# Nanobody variants against an anti-sigma factor antagonist

The target is an anti-sigma factor antagonist from Streptomycetaceae.

Target sequence: MFSDTDSITLTDVVQTQGCAMLRVAGKLDVSTEQQLQEHAGTLVDAGHHHLVLDLTALAFCDSRGLNCLLSLNWLCQRFNGELLLAAVGNRVLQMLALTGTQHVFRCYPTPGAALAAVPPEHRPVWPPTG

Starting nanobody, numbered sequentially along its chain: QVQLQESGGGLVQAGGSLRLSCTTSGFTFGTPSISWFRQAPGEEREFVGAIYISVSLTDYADSVKGRFTISRDNAKNTFYLQMNSLKTEDTAVYYCAKSRWYFPGGAIEYIDYWGQGTQVTVSS

All structures and shifts in binding described here are computed predictions, unconfirmed by measurement.

1. Binder Phe103 in CDR3 rests against target Leu70 and Ser71, while binder Tyr110 grazes target Asn67. Relative to the parent, meaning the best design so far, would Phe103 to Leu plus Tyr110 to Phe raise or lower binding? Result: Lower it, according to the prediction, so the starting design remains the parent. Phe110 settles against target Asn67, but Leu103 only brushes target Trp74. Losing the ring at 103 may be the cost, though this variant cannot separate the two changes.

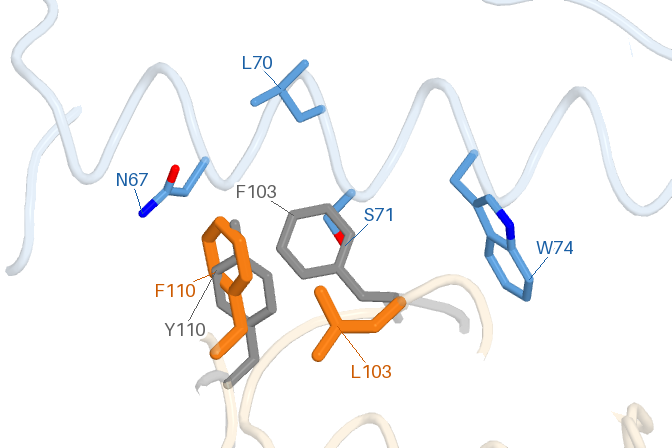
Phe103 to Leu and Tyr110 to Phe, with old side chains in gray, new ones in orange, and target Asn67, Leu70, Ser71 and Trp74 in blue. These views use one predicted model apiece and draw its polar contacts as dashes; the text counts only contacts that most of the models share.

2. Binder Thr58 in CDR2 scarcely reaches target Arg78. Is Thr58 to Trp deleterious to binding? Result: No, it is predicted to be neutral, and the parent stays. Trp58 makes the same marginal contact, which suggests that the larger side chain finds no useful surface to cover.

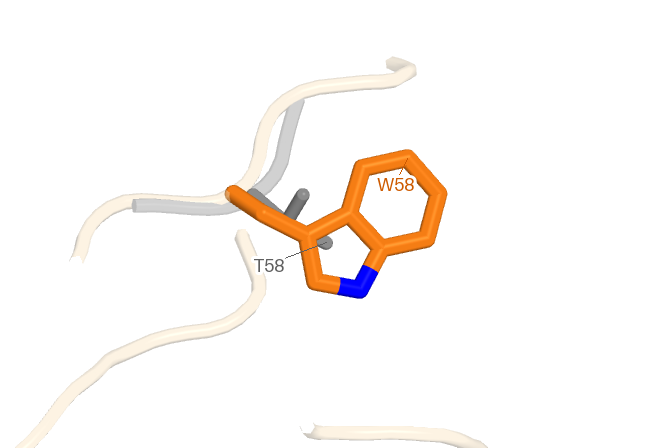
Thr58 to Trp, with no target residue near enough to be drawn.

3. The backbone of binder Thr31 in CDR1 hydrogen-bonds to target Gln34. True or false: Thr31 to Asp makes the nanobody a weaker binder. Result: True, its predicted binding weakens, and the change is dropped. Asp31 has no lasting contact with the target. Its negative charge may be unwelcome beside a target helix that carries Glu33 and Glu38.

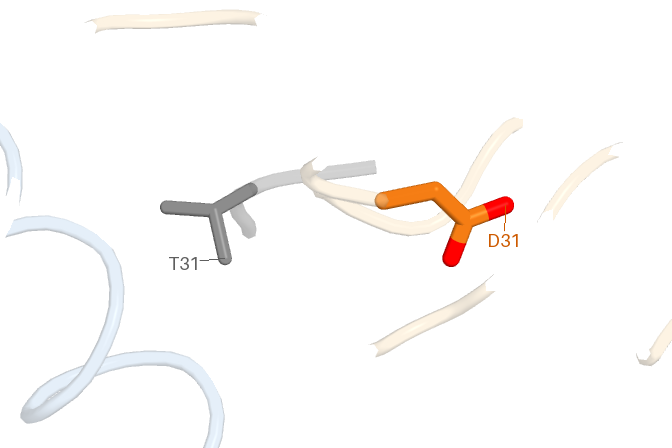
Thr31 to Asp, with the old binder overlaid on the new pose and no target residue close enough to show.

4. Binder Gly30 in CDR1 makes a backbone hydrogen bond to target Glu38. What happens to binding with Gly30 to Ser? Result: Very little in the prediction, so the parent is kept. Ser30 hydrogen-bonds to target Glu38 and, through its backbone, to target Gln34. Such polar bonds compete with water, which may explain why they bring no clear benefit.

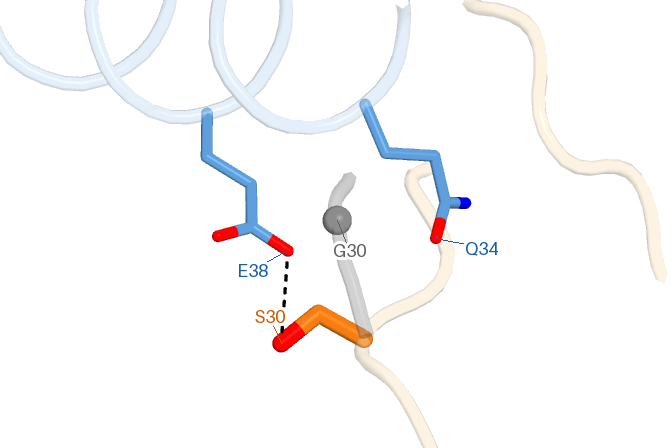
Gly30 to Ser beside target Gln34 and Glu38.

5. Binder Tyr102 in CDR3 lies against target Leu72, Trp74 and Leu75, and its backbone hydrogen-bonds to target Ser71. Would Tyr102 to Thr strengthen the nanobody's grip? Result: No, the predicted grip is far weaker, and Tyr102 stays. The variant cannot be placed reliably on the target, so its contacts are unknown. Threonine is probably too short to cover the hydrophobic patch that the ring occupies.

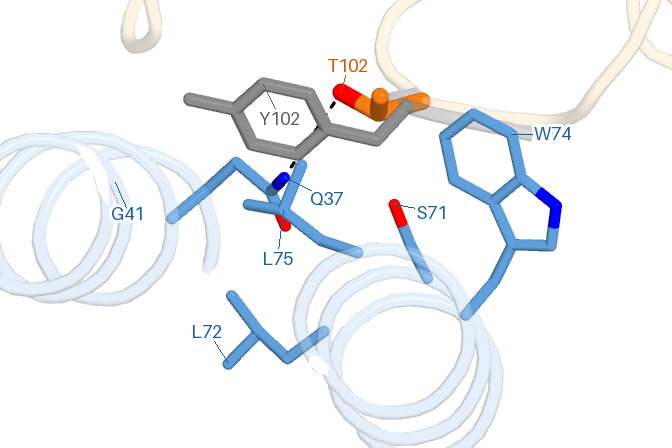
Tyr102 to Thr among target Gln37, Gly41, Ser71, Leu72, Trp74 and Leu75.

6. Binder Gly30 bonds through its backbone to target Glu38, and binder Tyr110 lightly touches target Asn67. Is binding impaired by Gly30 to Pro together with Tyr110 to Ser? Result: Yes, it is predicted to be severely impaired, and neither change is kept. No dependable bound structure emerges. Proline restricts the backbone and removes its amide hydrogen, while serine removes a ring that might support CDR3. Either or both could be responsible.

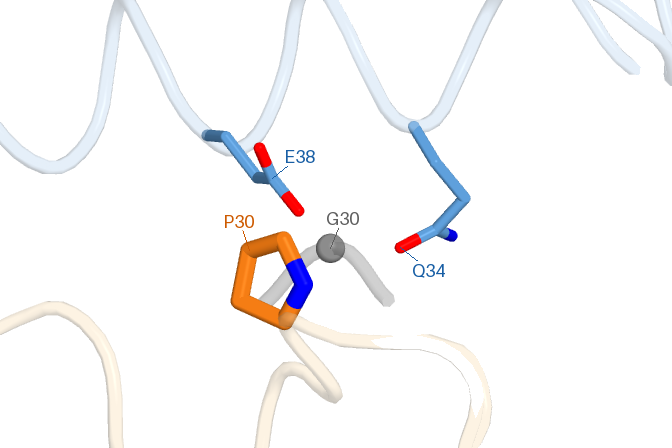
Gly30 to Pro near target Gln34 and Glu38, with the variant overlaid on the earlier design's pose.

7. Binder Gly30 has no side chain and meets target Glu38 through a backbone hydrogen bond. Would Gly30 to Thr be expected to raise or lower binding relative to the parent? Result: Neither; predicted binding is about the same, and the parent stands. Thr30 hydrogen-bonds to target Gln34 instead, apparently exchanging one polar contact for another of similar worth.

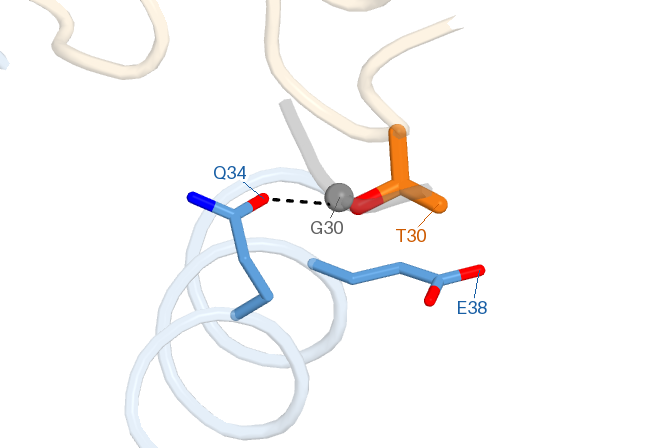
Gly30 to Thr beside target Gln34 and Glu38.

8. Binder Tyr102 contacts target Leu72, Trp74 and Leu75, with a backbone bond to target Ser71. Is Tyr102 to Phe deleterious to binding? Result: Yes, it is computed to be deleterious and is set aside. Phe102 keeps the contacts with target Ser71, Trp74 and Leu75, loses Leu72, and adds packing and a backbone bond at Gln37. Binder Trp101 also gains a hydrogen bond to target Glu33. These contacts do not readily explain the decline, although the ring may fill the site less well without its hydroxyl.

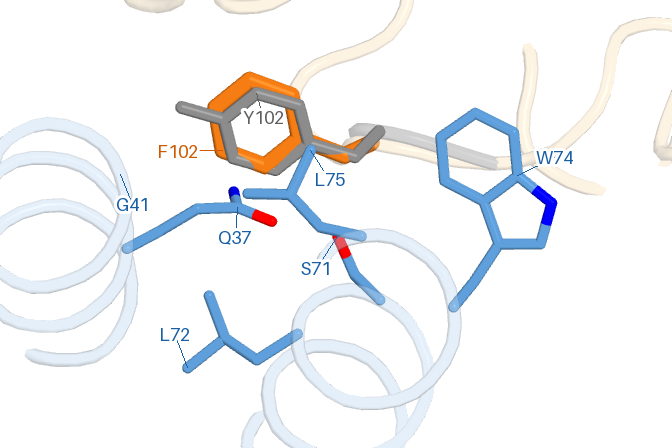
Tyr102 to Phe among target Gln37, Gly41, Ser71, Leu72, Trp74 and Leu75.

9. Binder Asp59 in CDR2 forms a salt bridge with target Arg78. True or false: Asp59 to Tyr weakens binding. Result: True, predicted binding becomes far weaker, so Asp59 remains. The variant has no trustworthy pose to inspect. A likely reason is that neutral tyrosine cannot replace the charge pairing with arginine, and its bulk may also be hard to accommodate.

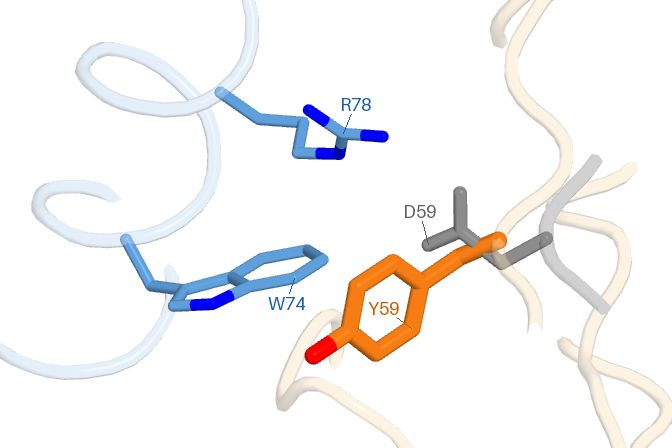
Asp59 to Tyr next to target Trp74 and Arg78.

10. Binder Thr31 holds target Gln34 by a backbone hydrogen bond. What happens to binding with Thr31 to Tyr? Result: It gets weaker in the prediction, and the parent is unchanged. The bound arrangement is too uncertain to give contacts. Since aspartate also fares worse here, the position may prefer a small, uncharged side chain.

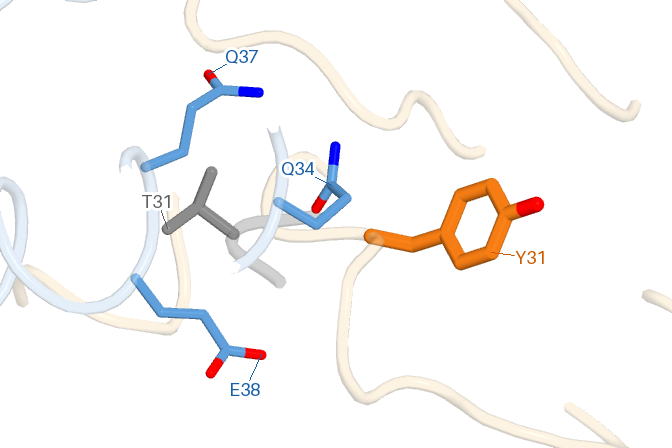
Thr31 to Tyr near target Gln34, Gln37 and Glu38, with the variant superimposed on the earlier design's pose.

11. In CDR3, binder Arg100 has a salt bridge to target Glu33 and backbone bonds to target Gln34 and Gln37, and lies near the like charge of target Arg64. Binder Trp101 presses against target Glu33, Gln37, Arg64, Asn67, Cys68 and Ser71. Would Arg100 to Asn plus Trp101 to Tyr strengthen the grip? Result: Yes, predicted binding strengthens greatly, and this variant becomes the parent. Asn100 keeps the backbone bond to target Gln37. Tyr101 hydrogen-bonds to target Glu33 and Arg64 while resting on Glu33, Asn67, Cys68 and Ser71. Relief of charge repulsion and a ring with a polar tip could both outweigh the lost salt bridge, but neither change can be credited alone.

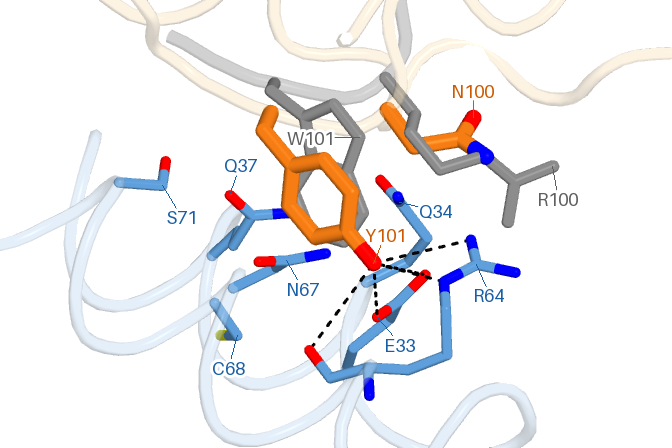
Arg100 to Asn and Trp101 to Tyr, with target Glu33, Gln34, Gln37, Arg64, Asn67, Cys68 and Ser71.

12. Binder Pro32 in CDR1 makes only glancing contact with target Gln37. Is binding impaired by Pro32 to Tyr? Result: Not at all; predicted binding is enhanced, and the change is carried forward. Tyr32 itself has no stable target contact. Compared with the parent, however, binder Thr31 gains hydrogen bonds to target Gln34 and Gln37, while binder Tyr102 loses packing against target Ser71 and Leu72. The benefit seems indirect, perhaps because replacing proline lets CDR1 present Thr31 better.

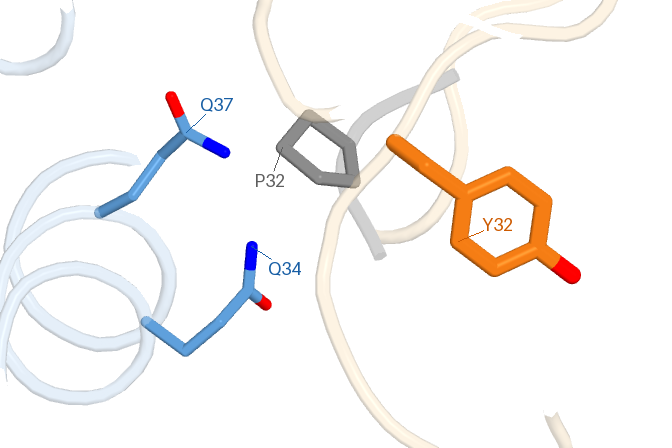
Pro32 to Tyr with target Gln34 and Gln37.

13. Binder Pro104 in CDR3 sits against target Trp74. Relative to the parent, would Pro104 to Tyr be expected to raise or lower binding? Result: Lower it, by a wide predicted margin, so Pro104 is retained. Tyr104 hardly meets target Trp74. Binder Leu57 gains contact with target Phe79, but binder Thr31 loses its bonds to target Gln34 and Gln37. Proline probably provides both a close fit to the tryptophan and a loop shape on which other contacts depend.

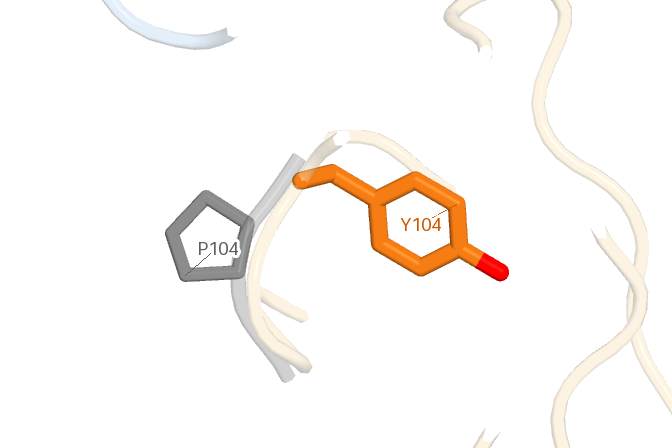
Pro104 to Tyr, with the old binder overlaid on the new pose and no target residue near enough to appear.

14. In this parent, binder Gly30 just brushes target Gln34, and binder Ser56 in CDR2 hydrogen-bonds to target Asp45 through both backbone and side chain. Is Gly30 to Ala plus Ser56 to Ile deleterious? Result: Yes, highly deleterious to predicted binding, and both are discarded. Ala30 grazes target Gln34 and Glu38. Ile56 keeps only the backbone bond to target Asp45, and binder Val55 loses its contact with that aspartate. Because position 30 tolerates serine and threonine, the lost hydroxyl at 56 is the likelier cause, though no variant isolates it.

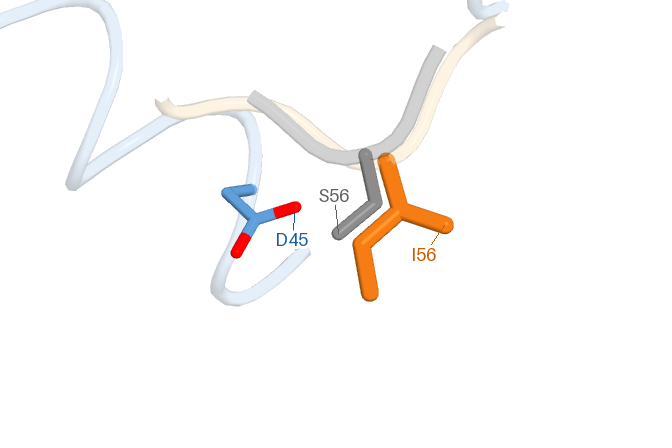
Ser56 to Ile beside target Asp45.

15. Binder Ser54 in CDR2 has only a faint contact with target Asp45. True or false: Ser54 to Gly makes the nanobody a weaker binder. Result: False, it is predicted to bind more strongly, and this variant is the new parent. Gly54 makes no persistent target contact, so the contacts do not explain the gain. Glycine may ease the turn that carries binder Val55 and Ser56.

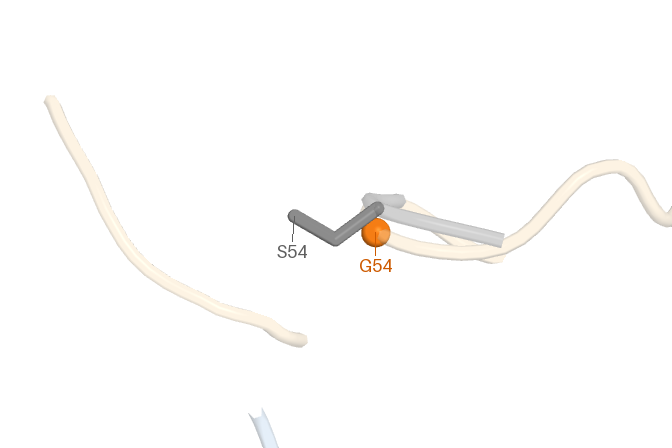
Ser54 to Gly, with no target residue close enough to be drawn.

16. Binder Tyr102 now nestles against target Gln37, Trp74 and Leu75, keeping its backbone bond to target Ser71. What happens to binding with Tyr102 to Asn? Result: Modelled binding gets much weaker, and the parent stays. Asn102 retains the backbone bond but packs only against target Trp74. Binder Tyr101 gains contact with target Gln37, while binder Thr31 loses hydrogen bonds to target Gln34 and Gln37. As with threonine, a small polar side chain probably leaves the hydrophobic patch underfilled.

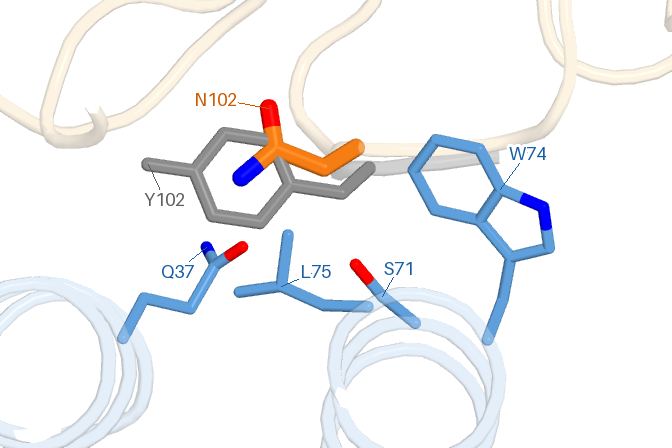
Tyr102 to Asn with target Gln37, Ser71, Trp74 and Leu75.

17. Binder Tyr102 spans target Gln37, Trp74 and Leu75 and bonds to target Ser71. Would Tyr102 to Trp strengthen the grip? Result: No, predicted binding stays roughly where it was, and tyrosine is kept. Trp102 preserves those contacts and also reaches target Gly41 and Leu72. Meanwhile, binder Thr31 loses its backbone bond to target Gln37, and binder Val55 loses its packing against target Asp45. The larger ring appears to fit, with losses elsewhere possibly cancelling its gains.

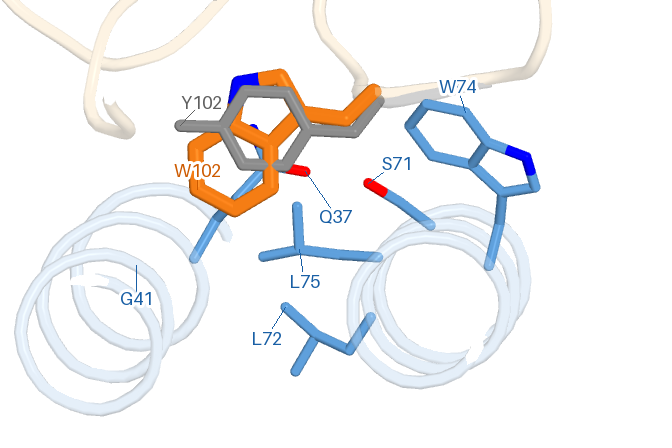
Tyr102 to Trp among target Gln37, Gly41, Ser71, Leu72, Trp74 and Leu75.

18. Binder Tyr110 in CDR3 skims target Asn67 and Leu70. Is binding impaired by Tyr110 to Phe? Result: No, predicted binding is preserved at about the same level, and the parent is retained. Phe110 rests against target Asn67, so the hydroxyl seems dispensable. This points to Phe103 to Leu as the harmful change in the first variant, although the parent there is different.

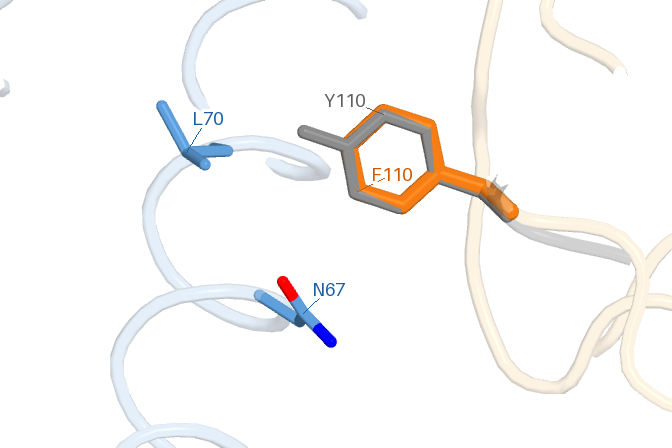
Tyr110 to Phe near target Asn67 and Leu70.

The best design overall is variant 15, which carries Pro32 to Tyr, Ser54 to Gly, Arg100 to Asn and Trp101 to Tyr. It is predicted to bind far better than the starting design, and its interface is modelled with confidence.

Final sequence: QVQLQESGGGLVQAGGSLRLSCTTSGFTFGTYSISWFRQAPGEEREFVGAIYIGVSLTDYADSVKGRFTISRDNAKNTFYLQMNSLKTEDTAVYYCAKSNYYFPGGAIEYIDYWGQGTQVTVSS

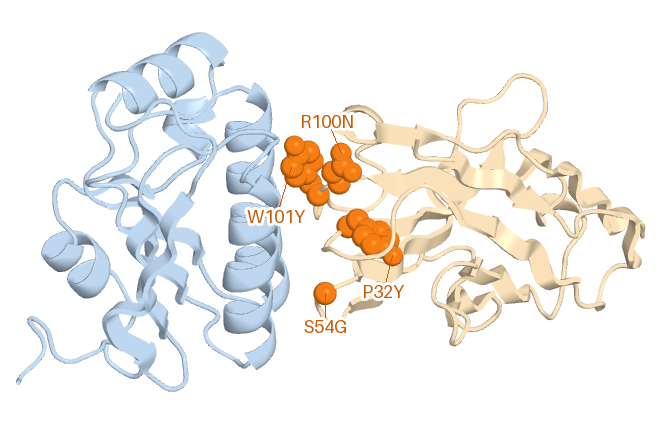
The whole final complex, with the target in pale blue, the binder in pale orange, and side chains that differ from the start as orange spheres.

What does this target want from a binder? The predictions favor a run of CDR3 rings laid against its helices. Binder position 102 needs a large aromatic over target Trp74 and Leu75: tyrosine and tryptophan do about equally well, phenylalanine worse, and small polar residues far worse. Binder Phe103 covers target Leu70 and Ser71, and binder Pro104 fits against target Trp74. Near the opposite charges of target Glu33 and Arg64, the neutral binder pair Asn100 and Tyr101 is favored over arginine and tryptophan.

Around this core, the predictions favor small polar anchors: binder Thr31 for target Gln34 and Gln37, binder Ser56 for target Asp45, and the acidic binder Asp59 for target Arg78. Binder Tyr52, Val55 and Leu57 add hydrophobic packing, though no variant tests them. Binder Tyr32 and Gly54 are favored without steady contacts of their own, perhaps through loop shape.

The predictions argue against aspartate or tyrosine at binder position 31 and against tyrosine at 59 or 104. Leucine at 103, isoleucine at 56, proline at 30 and serine at 110 are also suspect, but appear only in paired changes. Serine or threonine at 30, tryptophan at 58 and phenylalanine at 110 make little difference to predicted binding, even where they add a contact.